# Design review: a nanobody against a YaiI/YqxD family protein

The starting design is a 120-residue nanobody that sits against the helices of a YaiI/YqxD family protein from Sporolactobacillaceae. The target sequence may represent just one domain. All structures and binding outcomes here come from prediction, and none from experiment.

Target sequence: MHRAQKNETVFKERRVLVDSDACPVKHEIAEMADSLGVQALFVASYLQYSERQEGNWVYVDPDREAADLYIANHVRSMDIVVTWDMGLAGLLTNREVIVITPSGYLIKDEDIPRVLYTRHIARKERAAGNRTKGPRAYTSADRERFCRVLYNLLSDKNGEGHRRESR

Starting nanobody: QVQLQESGGGLVQAGGSLRLSCAASGSTSKIKEMGWYRQAPGKEREQVAGIIKSGITAYADSVKGRFTISRDNDTVYLQMNSLKPEDTAVYYCAAKVTPTNNFGSFYYYWGQGTQVTVSS

The predicted pose of the binder on its target:
Amino acid sequence: MHRAQKNETVFKERRVLVDSDACPVKHEIAEMADSLGVQALFVASYLQYSERQEGNWVYVDPDREAADLYIANHVRSMDIVVTWDMGLAGLLTNREVIVITPSGYLIKDEDIPRVLYTRHIARKERAAGNRTKGPRAYTSADRERFCRVLYNLLSDKNGEGHRRESR
Amino acid sequence: QVQLQESGGGLVQAGGSLRLSCAASGSTSKIKEMGWYRQAPGKEREQVAGIIKSGITAYADSVKGRFTISRDNDTVYLQMNSLKPEDTAVYYCAAKVTPTNNFGSFYYYWGQGTQVTVSS
């Protein structure tokens, strides 16, 4: 086919909601969303406000739970949530959303109990004065993996299931 | 309008390499994504690789590590290494234009397709 072939106008309901605190890939998310025609919403505290920020931003109180609650109250089925926060991932259980970390790992509903238990145990060990493993540095490999996974989640694959799932 | 011209297909033995090229011409300033799709007989068309204007790329799992997409201006390339008989298909270049004021709307422009055949 040498000529243009238009698809019907399809508004994909899949959005990206970003827990912007400590997110190292905001620029990449914004670029992918613009290029692929997808909405991206960046949730941040008012302490992070900047007149020069690009993209669609929502500012919440600086309380650490305010961003989590905003995201949990505004997600829709099929949304993608970008966050490091496994407590937020727990709030999203059974909401038919995809949770991805800024390092490119998907957190599935069936993983949530184990993830929350591991988090709980680590908190108890620190409260008892015991050391737990700290976070690793964010690498270029982490960034590349995130971009590849997110791009794949947002891509129009032709013959993708929702056009063929006519029920 | 946008026209896409593929080249570089052909017959190659398993384990071999090919490099596909796709040159875009016409009203190319609105292109935000270019990529490669393939369709084998009796199968649905599938995305192989994509690249957006900033240079971020994505690959199908079946080709990851073997294929590399790259772009130079309005020309996109697909380097295909370690080819397998399962890679046999017609490969299509595609360009996606997304209108600025209408989220979710897009146009695809397609090339004519180039045959890639990998013999065992």
């Amino acid at each position: 086919m040498h000529r243009a072939q238009k698809n019907e106008t399809v508004f994909k309901e899949r959005r990206v909601l970003v827990d912007s605190d400590a997110c190292p890939v905001k620029h990449e998310i914004a670029e992918m969303a613009d290029s692929l025609g997808v909405q991206a919403l960046f949730v941040a505290s008012y302490l992070q406000y900047s007149e020069r920020q690009e993209g669609n931003w929502v500012y919440v109180d600086p309380d650490r739970e305010a961003a989590d609650l905003y995201i949990a109250n505004h997600v829709r089925s099929m949304d993608i949530v970008v966050t490091w926060d496994m407590g937020l991932a727990g709030l999203l259980t059974n909401r038919e959303v995809i949770v991805i970390t800024p390092s490119g790992y998907l957190i599935k509903d069936e993983d949530i109990p184990r993830v929350l238990y591991t988090r709980h145990i680590a908190r108890k060990e620190r409260a008892a004065g015991n050391r737990t493993k700290g976070p690793r540095a964010y690498t270029s490999a982490d960034r590349e993996r995130f971009c590849r996974v997110l791009y794949n989640l947002l891509s129009d694959k032709n013959g993708e299931g929702h056009r063929r799932e006519s029920r | 309008q946008v026209q896409l011209q593929e080249s570089g297909g052909g017959l190659v033995q398993a384990g071999g390499s090919l490099r596909l090229s796709c040159a875009a011409s016409g009203s190319t300033s609105k292109i935000k994504e270019m990529g490669w799709y393939r369709q084998a007989p009796g199968k649905e068309r599938e995305q192989v690789a994509g690249i957006i204007k900033s240079g971020i790329t994505a690959y199908a799992d079946s080709v990851k590590g073997r294929f590399t997409i790259s772009r130079d201006n309005d020309t996109v390339y697909l380097q295909m290494n370690s080819l397998k008989p399962e890679d046999t298909a017609v490969y299509y270049c595609a360009a996606k234009v997304t209108p600025t004021n209408n989220f979710g709307s897009f146009y695809y422009y397609w090339g004519q397709g180039t045959q890639v055949t990998v013999s065992s």

Numbering runs sequentially along each chain rather than following an antibody scheme. Substitutions are always in the binder, and target residues are identified as such.

In CDR1, Lys32 forms a salt bridge with target Asp34, and Glu33 hydrogen-bonds to target Tyr151. CDR2 lays Ile52 and Ile56 against target Met32 and Tyr151, while Ser54 hydrogen-bonds to target Glu31. CDR3 reaches the target's N-terminal segment and Asp156. Each design is built from the current lead, initially this nanobody, and compared with it.

## 1. Ile52 to Thr, Ser54 to Phe

In CDR2, Ile52 rests against target Met32, Ser35 and Tyr151, and Ser54 hydrogen-bonds to target Glu31. Changing both is predicted to diminish binding sharply, and the starting design remains the lead. No reliable pose emerges. Threonine offers less nonpolar surface and phenylalanine has no hydroxyl to donate a hydrogen bond, so either could be responsible.

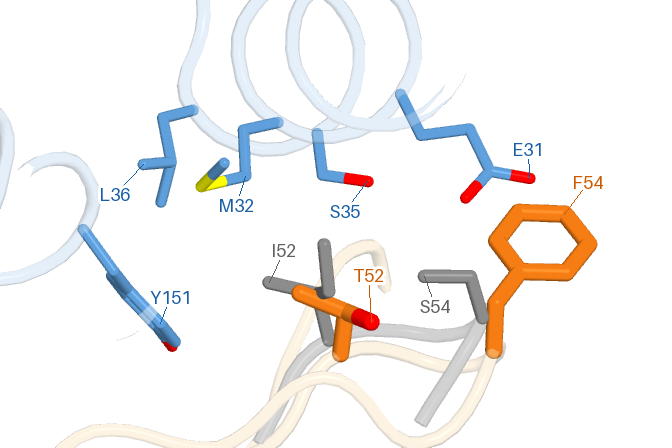
Ile52 to Thr and Ser54 to Phe, overlaid on the earlier pose near target Glu31, Met32 and Tyr151, with old side chains gray, new ones orange and target residues blue. Throughout, dashed lines are the polar contacts of just the one model drawn; the text counts only contacts that most of the models share.

## 2. Lys96 to Arg

Lys96, at the base of CDR3, only grazes target Leu36. Arginine here is predicted to boost binding, and this design becomes the current lead. Arg96 packs against that leucine, which suggests that its longer reach and flat guanidinium group fill the space better while keeping the positive charge.

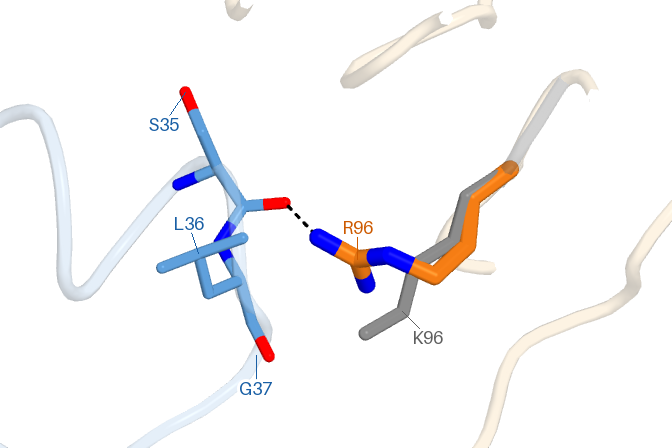
Lys96 to Arg beside target Ser35, Leu36 and Gly37.

## 3. Ala58 to Gly, Tyr108 to Asn

Ala58 in CDR2 lies against target Tyr151. Tyr108 in CDR3 hydrogen-bonds to target Asp156 and contacts target Gly159. Together the substitutions are predicted to boost binding, and both join Arg96 in the current lead.

Gly58 only brushes target Tyr151 and Asn152, while Asn108 hydrogen-bonds to the backbone of target Gly159. Phe103 gains contact with target Val38 and Gln39, although Glu33 and Trp110 each lose some packing. Smaller side chains may let the loops settle differently, but neither substitution can be credited alone.

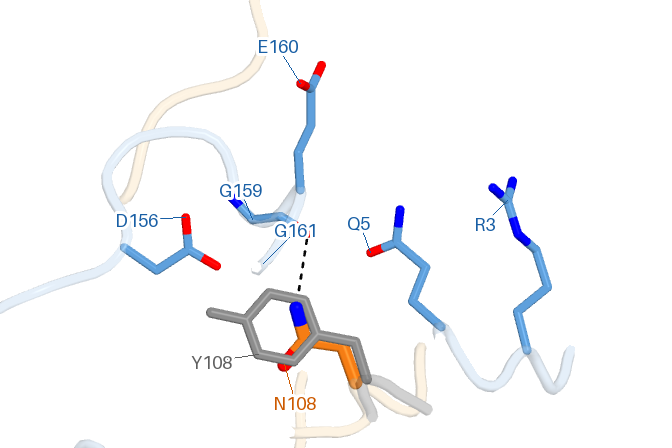
Tyr108 to Asn near target Asp156, Gly159 and Glu160.

## 4. Glu33 to Leu, Gly104 to Leu

Glu33 in CDR1 contacts target Leu36 and hydrogen-bonds to target Tyr151. Gly104 in CDR3 passes lightly by target Phe11, Glu13, Gly37 and His162. The two leucines are predicted to diminish binding and are not kept.

Leu33 packs on target Leu36 and Tyr151 but cannot make the hydrogen bond, and Leu104 finds only glancing contacts. The pose shifts, costing framework Arg45 and Gln47 their hydrogen bonds to the target backbone. The added nonpolar surface apparently does not repay these polar losses.

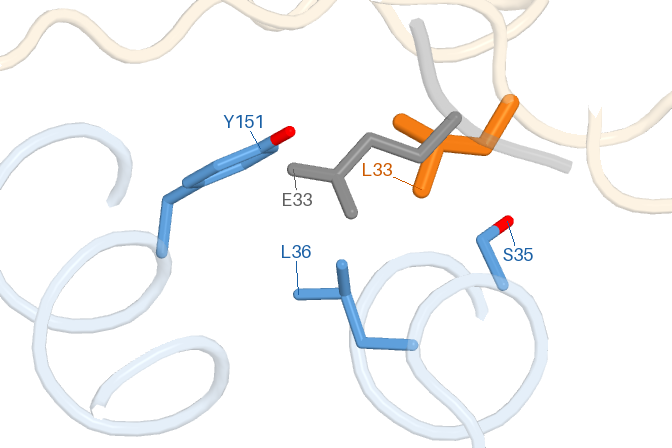
Glu33 to Leu with target Ser35, Leu36 and Tyr151.

## 5. Asn101 to Arg

Asn101 in CDR3 has no consistent contact with the target. This substitution is predicted to diminish binding, so the current lead stands. Arg101 approaches target Glu13 and Gly37 without forming a salt bridge. The pose shifts, and Phe103 trades target Gln39 for Arg14. The arginine may disturb the loop without finding a firm partner.

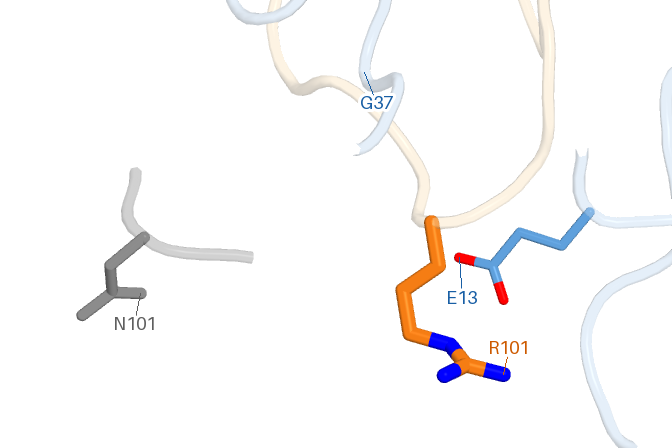
Asn101 to Arg near target Glu13 and Gly37, with the old binder overlaid on the new pose.

## 6. Ile52 to Lys, Thr57 to Val, Phe103 to Trp, Tyr109 to Trp

In CDR2, Ile52 contacts target Met32, Ser35, Leu36 and Tyr151, while Thr57 skims target Arg148 and Tyr151. In CDR3, Phe103 rests on target Val38 and Gln39, and Tyr109 has no stable partner. The combination is predicted to diminish binding severely and is set aside. The complex cannot be placed with confidence. A charge in the largely nonpolar site around Ile52 is a plausible cause, though the bulky tryptophans could contribute.

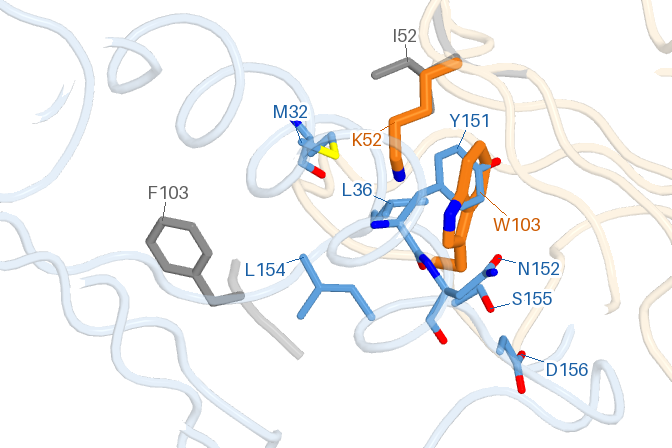
Phe103 to Trp and Ile52 to Lys, overlaid on the earlier pose, with target Met32, Leu36, Tyr151 and Ser155.

## 7. Ile56 to Pro, Gly104 to Asp, Phe106 to Thr, Tyr107 to Ser

Ile56 in CDR2 covers target Glu28, Met32 and Cys147. In CDR3, Gly104 lies loosely near target Phe11 and Glu13, Phe106 contacts target Gly161, and Tyr107 contacts target Lys6. Replacing all four is predicted to diminish binding greatly, and none is retained. There is no dependable pose to inspect. Proline could distort CDR2 and aspartate could repel target Glu13, but the effects cannot be separated.

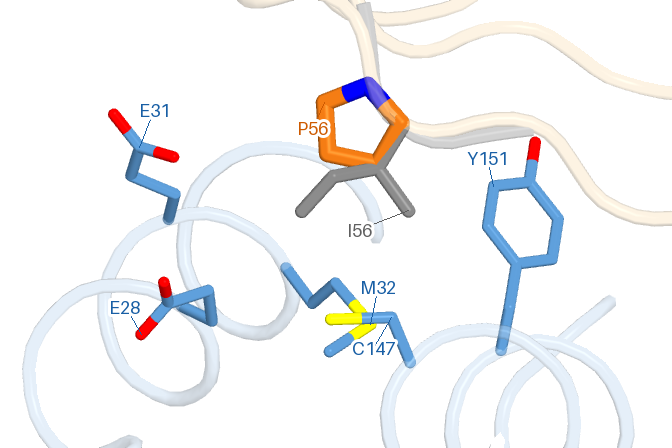
Ile56 to Pro, overlaid on the earlier pose near target Glu28, Met32 and Cys147.

## 8. Glu33 to Arg, Thr57 to Ile, Gly104 to Val, Tyr107 to Thr

Glu33 hydrogen-bonds to target Tyr151, and Tyr107 leans on target Lys6. Thr57 and Gly104 make only light contacts, including target Arg148 and Phe11 respectively. This design is predicted to diminish binding heavily, leaving the lead unchanged. Its placement is uncertain. Charge reversal at position 33 and a branched side chain in place of a flexible glycine are both possible causes.

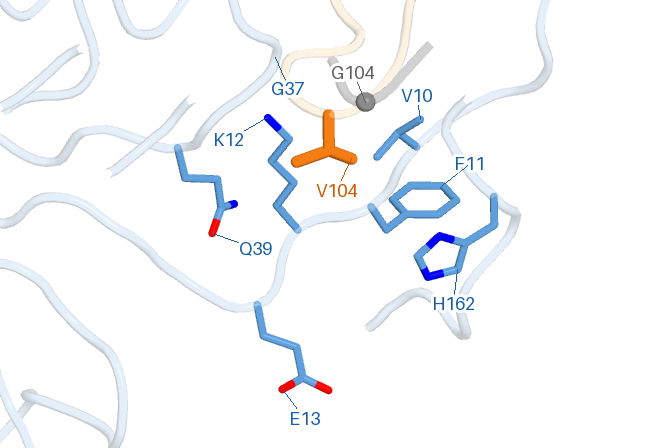
Gly104 to Val near target Phe11, Lys12, Glu13 and Gly37.

## 9. Ile51 to Trp

Ile51 in CDR2 hydrogen-bonds to target Tyr151 through its backbone. Tryptophan alone is predicted to diminish binding drastically and is dropped. No trustworthy pose results. Since any residue could in principle offer this backbone contact, the large indole probably upsets the local packing that positions CDR2.

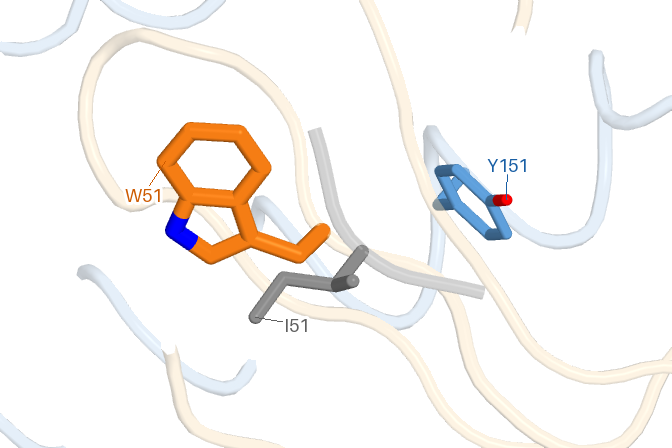
Ile51 to Trp beside target Tyr151.

## 10. Thr57 to Asp

Thr57 in CDR2 sits at the fringe of target Arg148 and Tyr151. With aspartate, the design is predicted to diminish binding and does not replace the lead. Asp57 remains just as peripheral and makes no salt bridge to the arginine. Ile52 meanwhile loses target Leu36 and Tyr151 and picks up Glu31, so the cost may come from a small displacement of CDR2.

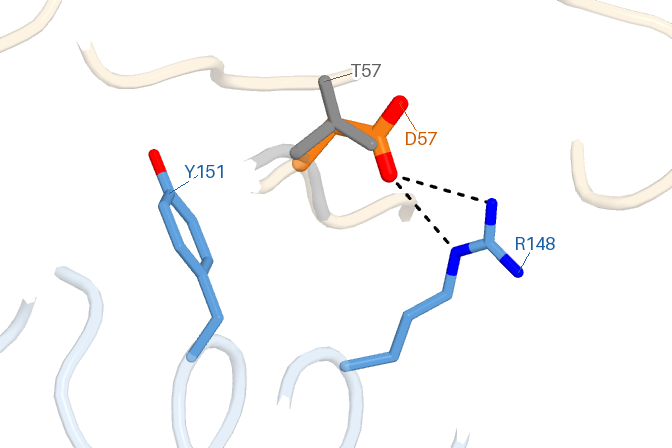
Thr57 to Asp with target Arg148 and Tyr151.

## 11. Lys32 to Arg, Ile51 to Leu

Lys32 in CDR1 pairs with target Asp34 and contacts target Ser35, while the Ile51 backbone bonds to target Tyr151. These two conservative substitutions are predicted to diminish binding, and neither is carried forward.

Both new residues keep the old contacts. Glu33 regains packing on target Tyr151, but Ser54 loses its hydrogen bond to target Glu31. That loss may matter, though the contacts do not clearly explain the result.

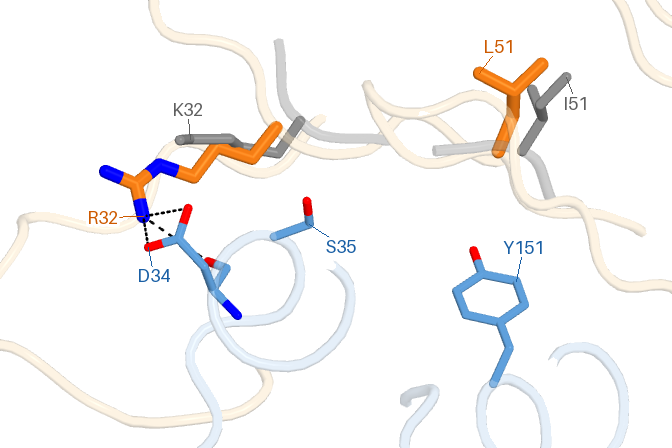
Lys32 to Arg and Ile51 to Leu near target Asp34, Ser35 and Tyr151.

## 12. Ile52 to Arg, Thr57 to Arg, Tyr59 to Phe, Phe106 to Asp

Ile52 lies between target Met32, Ser35, Leu36 and Tyr151, and Thr57 is near target Arg148. The backbone of Tyr59, also in CDR2, bonds to target Asn152, and Phe106 contacts target Gly161. The set is predicted to diminish binding steeply and is discarded. It yields no convincing pose. Position 52 again receives a charge in a largely nonpolar site, and Arg57 could be repelled by target Arg148, though neither explanation is isolated.

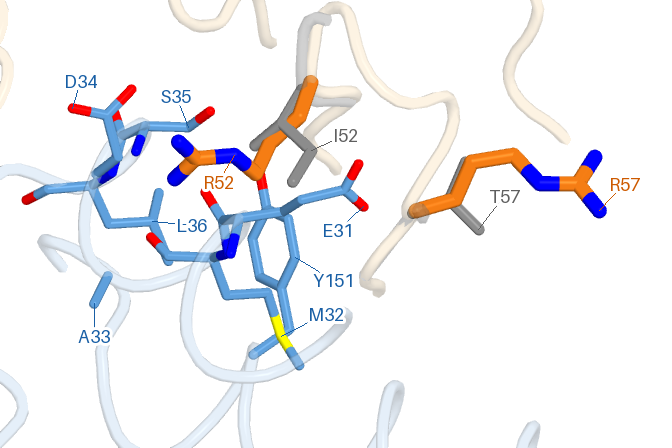
Ile52 to Arg and Thr57 to Arg, overlaid on the earlier pose near target Met32, Leu36 and Tyr151.

## 13. Tyr107 to Glu, Asn108 to Pro

In CDR3, Tyr107 contacts target Lys6, and Asn108 hydrogen-bonds to the backbone of target Gly159. The pair is predicted to diminish binding, so the lead holds.

In a shifted pose, Glu107 hovers by target Glu160 and Gly161, and Pro108 makes no hydrogen bond. Arg96 loses target Leu36, and Phe103 loses target Val38 and Gln39. Proline's rigid backbone may redirect the loop, which would account for losses away from the substituted positions.

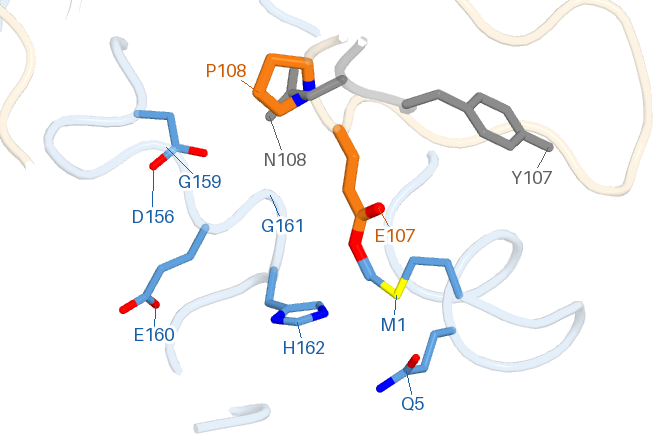
Tyr107 to Glu and Asn108 to Pro near target Asp156, Gly159, Glu160 and Gly161.

## 14. Glu33 to Ile, Tyr107 to Ile

Glu33 contacts target Leu36 and bonds to target Tyr151, while Tyr107 lies on target Lys6. Two isoleucines here are predicted to diminish binding by a wide margin and are not adopted.

Ile33 packs on target Ser35 and Leu36 but leaves Tyr151, and Ile107 has no lasting contact. The Ile51 backbone also loses its bond to target Tyr151, as does framework Tyr37 to target Asp156. Glu33 may help hold the tyrosine in place, although it is never changed alone.

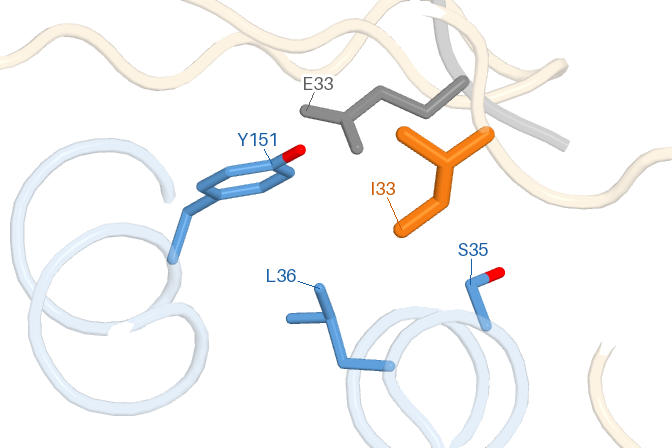
Glu33 to Ile with target Ser35, Leu36 and Tyr151.

## 15. Thr57 to Val, Tyr107 to Asp

Thr57 lightly touches target Arg148 and Tyr151, and Tyr107 rests on target Lys6. The substitutions are predicted to leave binding essentially unchanged, and the current lead is kept.

Val57, similar in shape to threonine, has the same faint contacts, and Asp107 just reaches target Thr9. Phe103 and Phe106 each lose a packing contact. Unless the effects cancel, the Tyr107 ring contributes little in this pose, which points toward the accompanying substitutions in earlier designs that replace it.

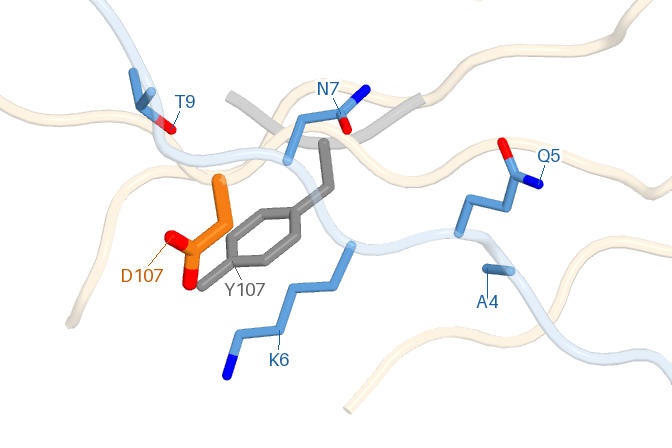
Tyr107 to Asp near target Lys6, Asn7 and Thr9.

## 16. Tyr59 to Asp, Thr98 to Ile, Ser105 to Leu, Asn108 to Arg

The Tyr59 backbone bonds to target Asn152. In CDR3, Thr98 grazes target Asp34 and Gly37, Ser105 grazes target His162, and Asn108 bonds to the backbone of target Gly159. This combination is predicted to boost binding, and all four substitutions enter the current lead.

The pose shifts. Asp59 keeps the backbone bond and adds a second to target Arg148, with which both it and Asp61 now form salt bridges. Ile98 packs on target Ser35, and Leu105 on target Thr9 and Phe11. Arg108 pairs backbone to backbone with target Glu8, contacts target Val10, and forms salt bridges with target Glu8 and Glu160.

Framework Tyr37 gives up its contacts around target Asp156. Complementary charges and closer packing along the target's N-terminal strand probably outweigh that loss, but the gain belongs to the group as a whole.

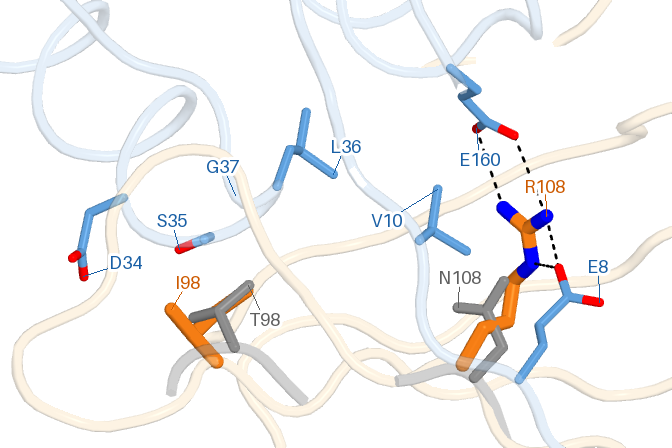
Asn108 to Arg and Thr98 to Ile near target Glu8, Val10, Ser35 and Glu160, with the old binder overlaid on the new pose.

## 17. Gly50 to Ala, Ile52 to Val, Ile98 to Met, Phe103 to Thr

In CDR2, Gly50 brushes target Tyr151, and Ile52 contacts target Glu31, Met32, Ser35 and Tyr151. In CDR3, Ile98 rests on target Ser35 and Phe103 on target Gln39. The design is predicted to diminish binding sharply and is not kept. No pose is well supported. Alanine might crowd the target tyrosine while valine and threonine remove packing surface, but the cause is unresolved.

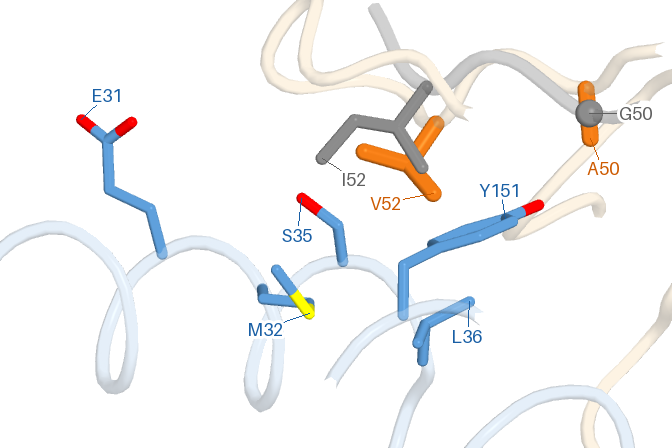
Ile52 to Val and Gly50 to Ala with target Met32, Ser35 and Tyr151.

## 18. Lys32 to Asp, Tyr109 to Arg

Lys32 forms its salt bridge with target Asp34 and contacts target Ser35, while Tyr109 in CDR3 now lies against target Asn7. These substitutions are predicted to diminish binding severely, and the lead stays. The model finds no credible pose. Turning an attractive charge pair into two neighboring acids is the likeliest reason, though Arg109 may share responsibility.

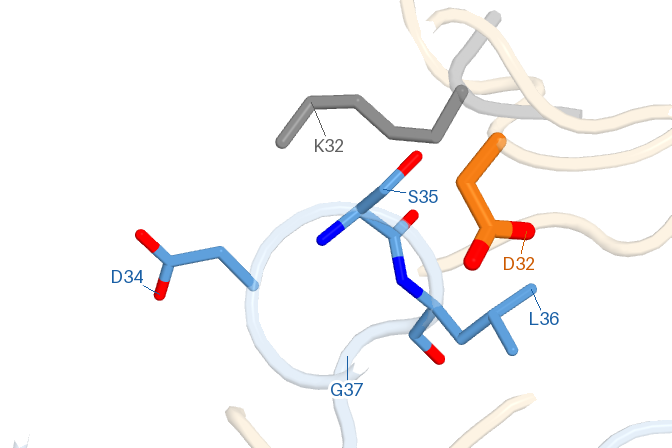
Lys32 to Asp near target Asp34, Ser35 and Leu36.

## The resulting nanobody

Design 16 is the best overall. It is predicted to boost binding greatly over the start, with a confidently modelled interface. It carries Ala58 to Gly, Tyr59 to Asp, Lys96 to Arg, Thr98 to Ile, Ser105 to Leu and Tyr108 to Arg, the last by way of asparagine.

Final sequence: QVQLQESGGGLVQAGGSLRLSCAASGSTSKIKEMGWYRQAPGKEREQVAGIIKSGITGDADSVKGRFTISRDNDTVYLQMNSLKPEDTAVYYCAARVIPTNNFGLFYRYWGQGTQVTVSS

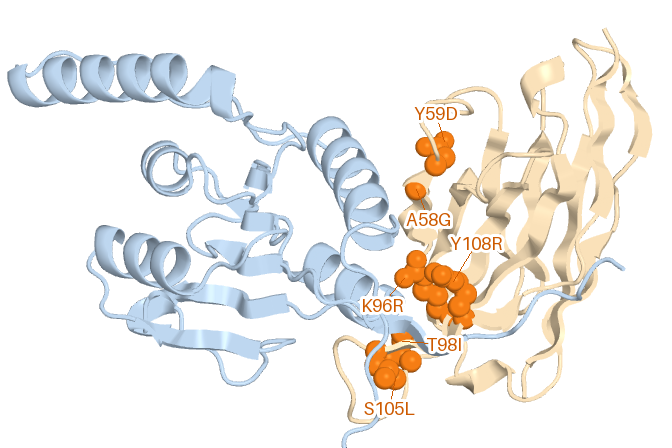
The final complex, with the target pale blue, the binder pale orange and side chains that differ from the start as orange spheres.

## What this target wants from a binder

The predictions favor a close fit over the helical patch formed by target Met32, Ser35, Leu36 and Tyr151. Ile52 and Ile56 supply nonpolar packing there, while Glu33 and the Ile51 backbone hydrogen-bond to the tyrosine. Every design replacing Glu33 or Ile52 fares worse, though always with other substitutions present. Arginine at binder position 96, against target Leu36, is the one gain shown in isolation.

Around that patch, the models favor matched polar groups: Lys32 for target Asp34, Ser54 for target Glu31, Asp59 and Asp61 for target Arg148, and Arg108 for target Glu8 and Glu160. They also favor a CDR3 that follows the target's N-terminal strand, with backbone hydrogen bonds from Gly104, Phe106 and Arg108 and nonpolar packing from Leu105.

The predictions argue against tryptophan at binder position 51 and against charges that come near a partner without pairing, as with Asp57 and Arg101. With less certainty, they also disfavor an acid at 32, a positive charge at 52, any side chain at 104, and proline at 56 or 108.